Mutating a minibinder against a WYL domain-containing protein

Target, a WYL domain-containing protein from Bacteroidota: MKENIFYNRVSSWIRSYRNPEALDWLRRFVDNSNEPANIKAQLYREIDYKETRLRQMPGFTVKGGNTYLADEQGEPRIYATRFGAVCKLAELALKGYDVELEQDGTQYRITLTEPAPVTSMEAAA

Starting binder, 66 residues: SPDFRLRLNRRAAKSRKGRERLERTLRRLRRRAADDDVDEDVLTNLLIRALVAVFFDPFDFRAAAA

Predicted complex (target, then binder):
């Protein structure tokens, strides 16, 4: 397993993803592979574990290819003040998230800046 | 674009002491904003300086931006 190139690549992608919808794509990617059953089983367990963790930390939503910090309605959270936005940015960064604050006029939003997914997934999004 | 952007990358964070100091600073500034009639721009600038001190690394930041 440690020396399986497919396993190592997909496992790395699982660790990088912060979006439950991307994990659905990864599950299908594994389904369509010709890998041995023990390799697929391990990858499914890793995907399931990651998905559970992501759903236990609700607060992100995907819009237009970006992953935003979400409000209670599931829309990208808007901050009216820079102080409030920067406070939340700091909180997320201290918890280990890769994050970016974006200003749009007088409003602020926070996105997750994840390691780039595979090129085919970026193109599909 | 003229819009403000601030990216924090966990790979750029340098020290446990720096992160612990940032946590204390964040709590202090939030309390001041809630209890005091303080200009939030001043508090924001203090917080950004603290964030940059912990998370900024010109080599890591440039590599991530490239």
């Amino acid at each position: 397993m440690k020396e399986n190139i497919f396993y190592n690549r997909v496992s790395s992608w699982i660790r990088s993803y912060r979006n439950p919808e991307a994990l659905d794509w990864l599950r299908r990617f594994v389904d369509n592979s010709n890998e041995p059953a023990n390799i697929k089983a391990q990858l499914y367990r890793e995907i399931d574990y990651k998905e559970t963790r992501l759903r236990q930390m609700p607060g992100f939503t995907v819009k237009g290819g970006n992953t935003y910090l979400a409000d209670e309605q599931g829309e990208p959270r808007i901050y009216a003040t820079r102080f409030g936005a920067v406070c939340k940015l700091a909180e997320l960064a201290l918890k280990g998230y890769d994050v970016e604050l974006e200003q749009d006029g007088t409003q602020y939003r926070i996105t997750l800046t994840e390691p780039a997914p595979v090129t085919s997934m970026e193109a599909a999004a | 674009s003229p819009d403000f952007r601030l990216r924090l990358n966990r790979r750029a964070a340098k020290s446990r002491k720096g992160r612990e100091r940032l946590e204390r600073t964040l709590r202090r500034l939030r309390r001041r904003a809630a209890d005091d009639d303080v200009d939030e721009d001043v508090l924001t600038n203090l917080l950004i300086r603290a964030l940059v001190a912990v998370f900024f690394d010109p080599f890591d930041f440039r590599a991530a931006a490239a």

The site combined a largely hydrophobic target helix, from Arg82 to Leu94, with a strand from Val99 to Gln103. The binder laid two helices against the first and paired its own strand with the second. All structures and outcomes were computed, not measured, so each verdict on binding is a prediction from a modelled interface.

Round 1 put serine in place of Asn9 and aspartate in place of Ala63 in the starting binder, the first baseline. The predicted affinity about equalled the baseline's. Either residue at position 9 only grazed target Asp98, and position 63 made no lasting contact. Neither mutation was kept.

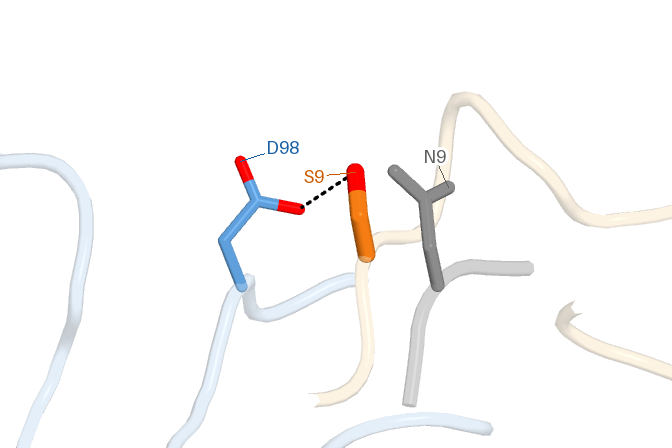
Serine in place of Asn9 near target Asp98, with the old side chain gray, the new one orange and target residues blue. Here and below, any dashes link polar atoms that lie close in one sampled model; the text follows the consensus of the predictions, so the two can differ.

In round 2, phenylalanine in place of Asp3 and leucine in place of Val38 decreased the binder's predicted affinity. Asp3 had rested against target Gln103, close to the like charge of target Asp104. Phenylalanine removed that charge but hardly reached the glutamine, which may have cost more than it gained. Position 38 stayed off the interface.

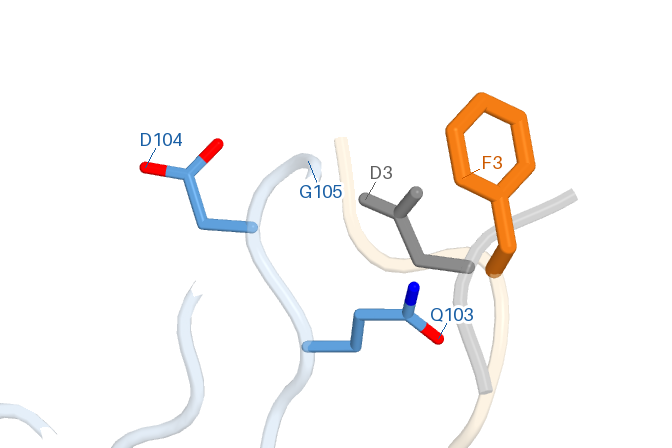
Phenylalanine in place of Asp3, with target Gln103, Asp104 and Gly105.

The round 3 variant, with histidine in place of Asn9 and tryptophan in place of Leu29, looked like a far worse binder in the prediction. No reliable pose emerged. Leu29 had sat against target Phe83, where tryptophan may have been too bulky, though histidine could share the blame.

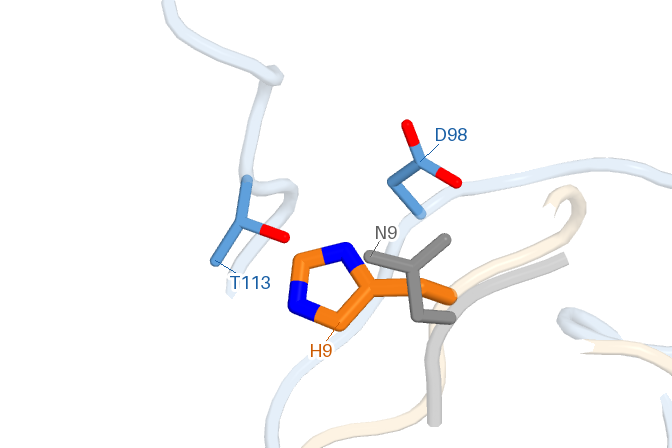
Histidine in place of Asn9, with target Asp98 and Thr113.

When round 4 introduced tyrosine in place of Glu23 and aspartate in place of Leu26, predicted binding declined sharply. The binder could not be placed with confidence. Glu23 had touched target Leu94, and Leu26 had covered target Cys87 and Ala90. Burying a carboxylate on that nonpolar patch was a likely penalty.

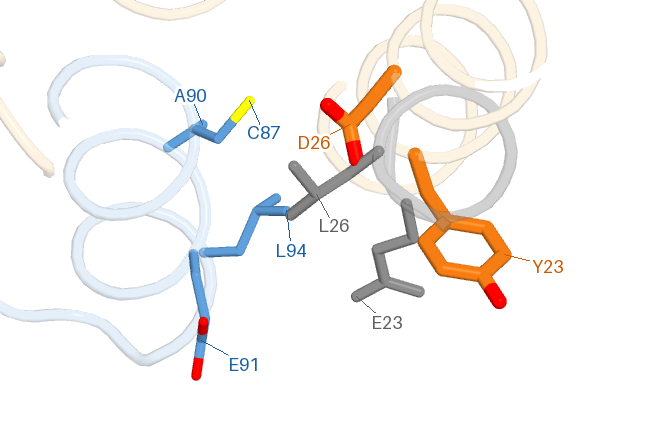
Aspartate in place of Leu26 and tyrosine in place of Glu23, with target Cys87, Ala90, Glu91 and Leu94.

Round 5 concerned tyrosine in place of both Leu8 and Arg30: computed binding worsened greatly. Leu8 had nestled among target Leu89, Ala93 and Val99, while Arg30 had formed a salt bridge with target Glu91. The new pose was uncertain, but one ring may have crowded the hydrophobic patch, and the other could not supply arginine's charge.

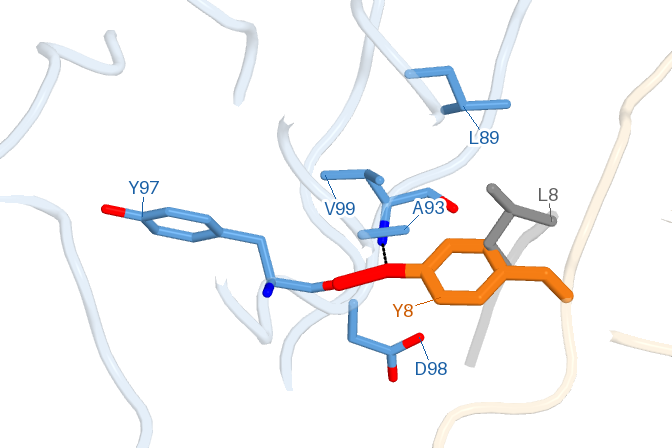
Tyrosine in place of Leu8, with target Leu89, Ala93 and Val99.

With asparagine in place of Leu6 and methionine in place of Leu26, the round 6 variant's predicted hold was far looser than the baseline's. It had no dependable pose. Leu6 had contacted target Leu89 and paired its backbone with target Leu101. Asparagine, polar and a poor strand former, plausibly suited neither role.

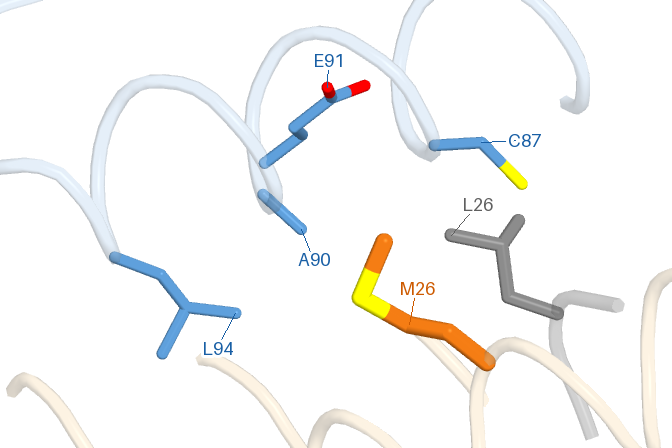
Methionine in place of Leu26, with target Cys87, Ala90, Glu91 and Leu94.

In round 7, the predicted affinity conferred by arginine in place of Leu8 and methionine in place of Leu26 trailed the baseline's. Arg8 left the hydrophobic patch for a salt bridge with target Asp98, and Met26 lay against target Ala90 and Glu91. The binder shifted, and its Phe4 and Leu6 lost their backbone hydrogen bonds. The salt bridge apparently did not repay the lost strand pairing.

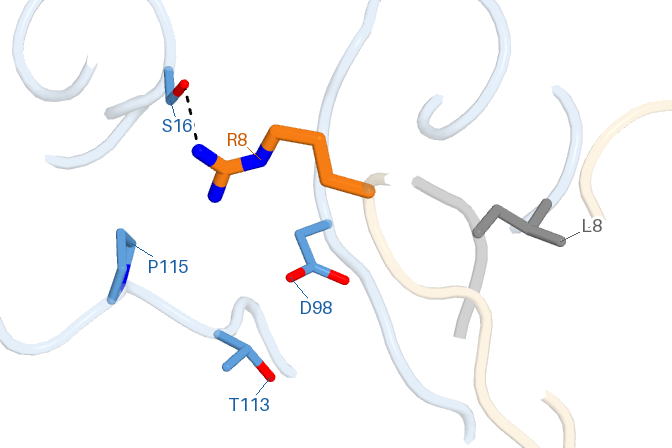
Arginine in place of Leu8, the old binder overlaid on the new pose, with target Ser16, Asp98, Thr113 and Pro115.

In round 8, alanine in place of Leu47 and lysine in place of Phe55 lowered the binder's computed affinity. Leu47 had covered target Val86 and Cys87, whereas alanine only brushed that helix. Lys55 gave up the contact with target Ala93, and binder Leu26 slipped off target Cys87. Thinner hydrophobic packing was the likely cause.

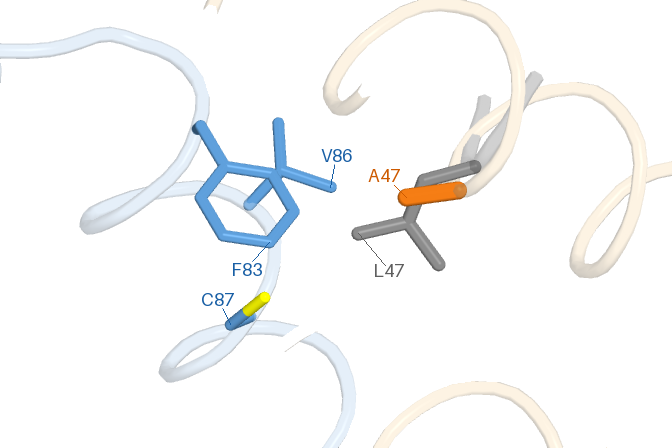
Alanine in place of Leu47, with target Phe83, Val86 and Cys87.

The round 9 variant, with asparagine in place of Arg7 and tyrosine in place of Thr44, looked like a worse binder as modelled. Asn7 lost the salt bridge to target Glu100. Tyr44 reached target Val86, while binder Ile48 lost touch with it. New contacts, including a salt bridge from binder Arg5 to target Glu102, seemingly did not compensate.

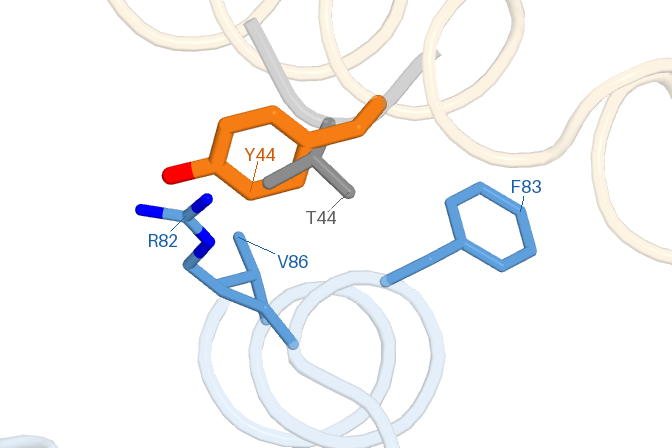
Tyrosine in place of Thr44, with target Arg82, Phe83 and Val86.

When round 10 introduced methionine in place of Leu8 and isoleucine in place of Leu47, predicted binding fell steeply. No trustworthy pose remained to explain it. Both mutations preserved hydrophobicity, so shape may have mattered at one or both sites, around target Leu89 and Val86 respectively.

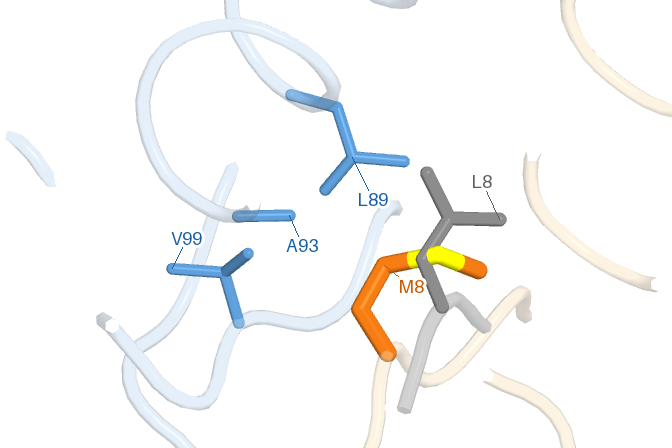
Methionine in place of Leu8, with target Leu89, Ala93 and Val99.

Round 11 tested arginine in place of Leu43 and leucine in place of Phe55: modelled binding became much worse. The pose was unresolved. Leu43 had helped surround target Phe83, and a charge there may have disrupted the cluster. The smaller Leu55 might also have fallen short of target Ala93.

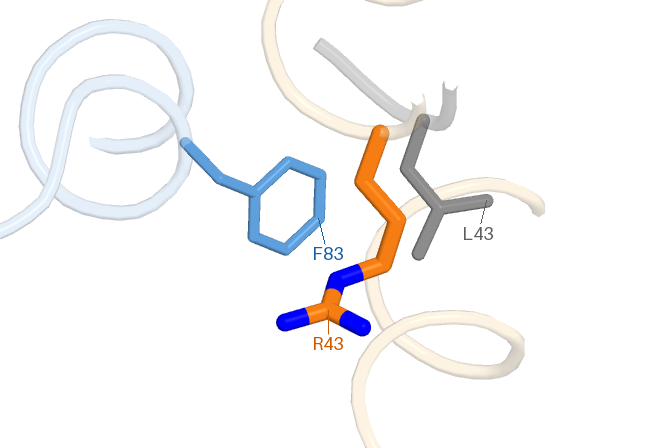
Arginine in place of Leu43, overlaid on the earlier pose, with target Phe83.

With tryptophan in place of Arg5 and leucine in place of Glu23, the round 12 variant's predicted hold was much looser than the baseline's, with no convincing pose. Arg5 had only skimmed target Glu100 and Leu101, and Glu23 had leaned on target Leu94. These modest contacts did not explain so large a loss.

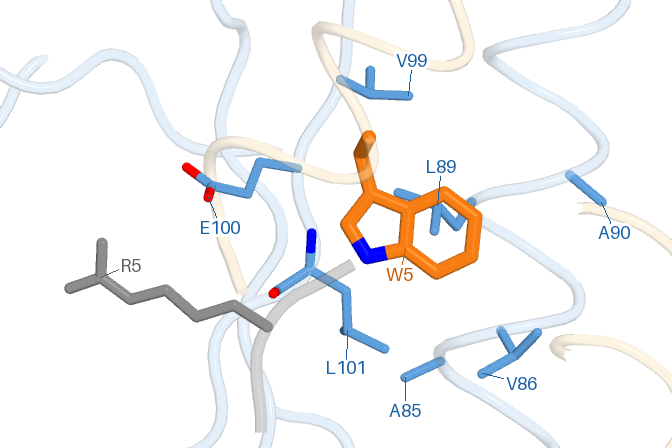
Tryptophan in place of Arg5, overlaid on the earlier pose, with target residues including Leu89, Glu100 and Leu101.

In round 13, the affinity expected from leucine in place of Arg10 and methionine in place of Phe55 roughly matched the baseline's. Leu10 traded contacts with target Gly96 and Asp98 for target Ala93 and Leu94, while Met55 made no stable contact. Gains and losses may have cancelled, and the starting design remained the baseline.

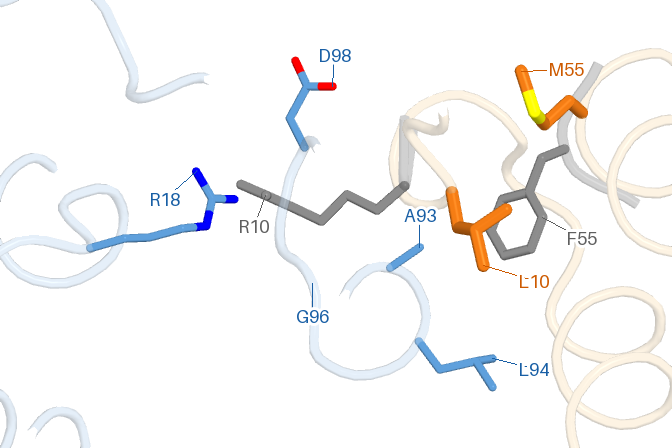
Leucine in place of Arg10 and methionine in place of Phe55, with target Ala93, Leu94, Gly96 and Asp98.

In round 14, tyrosine in place of Asp3 and alanine in place of Arg10 increased the binder's predicted affinity, and both were carried forward. Tyr3 lay against target Glu102 and hydrogen-bonded to it. Ala10 preserved the contact with target Gly96 and the backbone bond to target Asp98, so neither needed a long side chain. Binder Phe4 gained target Arg82 and binder Arg5 bridged to target Glu102, though binder Ile48 left target Val86. Since round 2 had also removed Asp3, charge relief alone seemed an incomplete explanation.

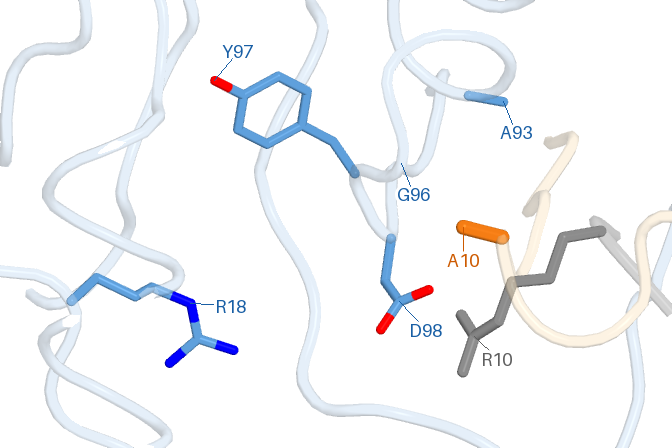
Alanine in place of Arg10, with target Gly96, Tyr97 and Asp98.

The round 15 variant, with isoleucine in place of Leu26 and aspartate in place of Glu40, looked like a better binder in the prediction and became the baseline. Ile26 touched target Cys87 and Glu91, as leucine had in the preceding baseline. The shorter Asp40 drew back from target Phe83, which gained packing from binder Leu47 and a hydrogen bond to its backbone from binder Thr44. This closer seating may have outweighed the lost contact between binder Glu23 and target Leu94.

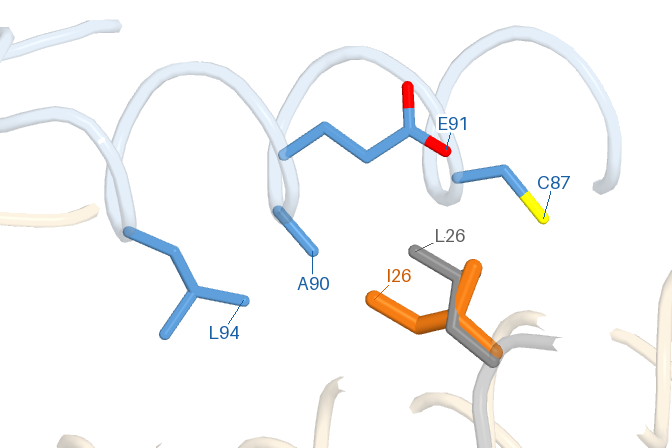
Isoleucine in place of Leu26, with target Cys87, Ala90, Glu91 and Leu94.

When round 16 introduced leucine in place of Asp40 and phenylalanine in place of Leu47, predicted binding declined greatly. Leu40 settled against target Phe83, while Phe47 lost that contact and retained target Val86 and Cys87. Binder Thr44 lost its hydrogen bond, although binder Asn45 gained one to target Arg82. The added bulk probably disturbed how the helices met.

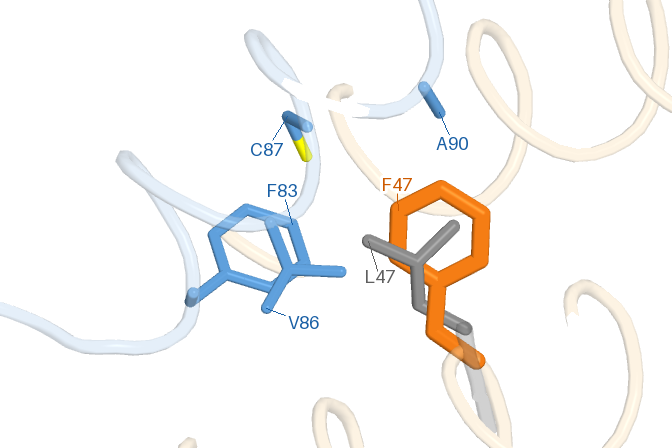
Phenylalanine in place of Leu47, with target Phe83, Val86, Cys87 and Ala90.

Round 17 examined phenylalanine in place of Tyr3 and proline in place of Asn9: computed binding worsened. In this baseline the binder also engaged the target's C-terminal stretch, Tyr3 pairing its backbone with target Ala124 and Asn9 hydrogen-bonding to target Ala116 and Thr119. Those bonds vanished, leaving Phe3 against target Gln103 and Pro9 scarcely in contact. Proline lacks a backbone NH and restricts the chain, which may have distorted the loop, where binder Ala10 also lost its bond to target Asp98.

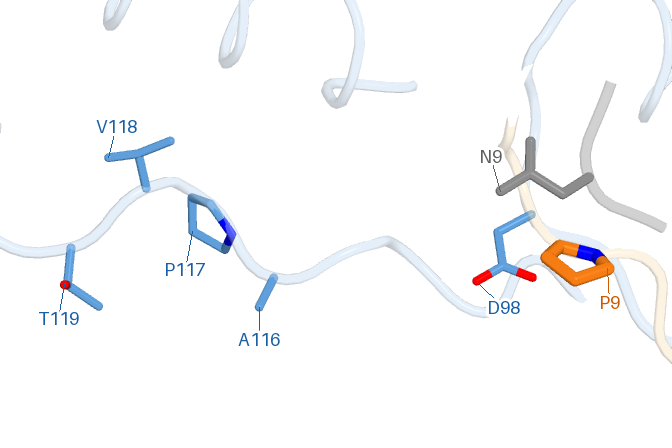
Proline in place of Asn9, with target Asp98 and Ala116 through Thr119.

With leucine in place of Ile26 and isoleucine in place of Leu51, the round 18 variant's predicted hold was about as firm as the baseline's. Position 26 still met target Cys87 and Glu91, and position 51 still met target Ala90. Neither mutation was kept. The result hinted that Asp40 had mattered more than Ile26 in round 15, though no variant isolated it.

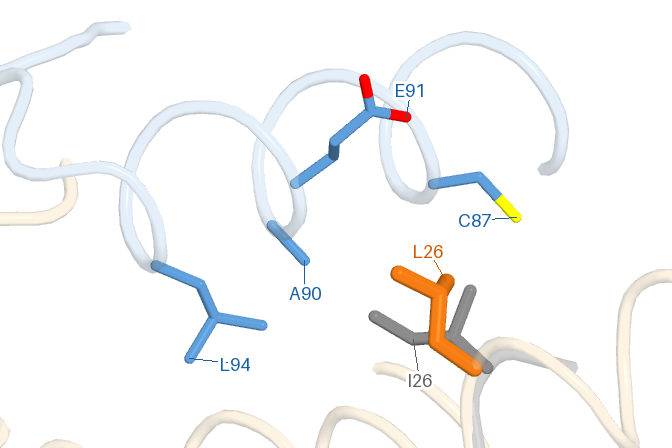
Leucine in place of Ile26, with target Cys87, Ala90, Glu91 and Leu94.

The best design came from round 15 and carried Tyr3, Ala10, Ile26 and Asp40. It was predicted to bind far better than the start, with a confidently modelled interface.

Final binder: SPYFRLRLNARAAKSRKGRERLERTIRRLRRRAADDDVDDDVLTNLLIRALVAVFFDPFDFRAAAA

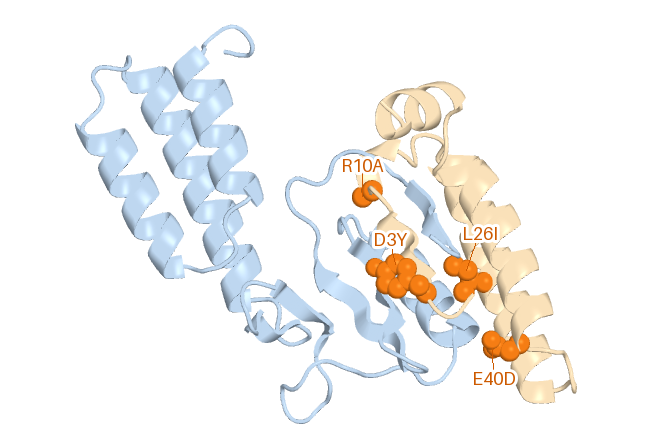
The final complex, with the target pale blue, the binder pale orange and side chains that differ from the start as orange spheres.

The predictions favored a binder strand, residues 4 to 8, paired with target Val99 to Gln103 on one side and target Ser120 to Glu122 on the other. Its hydrophobic Phe4, Leu6 and Leu8 alternated with Arg5 and Arg7, which formed salt bridges with target Glu100. Around that strand, the favored combination was tyrosine at 3, a small polar residue at 9 and alanine at 10.

Along the target helix, they favored closely fitted, mostly aliphatic side chains. Binder Leu29, Ala33, Leu43 and Leu47 surrounded target Phe83, beside the binder's short Asp40 and hydrogen-bonding Thr44. Leucine or isoleucine served at 26 and 51, binder Arg30 paired with target Glu91, and binder Phe55 covered target Ala93. Binder Ile48 and Phe56 met target Met121.

Because mutations came in pairs, the cautions remain inferences. The predictions disfavored replacing the binder's Leu8 or Leu47, even conservatively, putting polar or charged groups at 6, 26 or 43, adding large rings at 5, 29 or 44, removing the charge at 7 or 30, and placing proline at 9.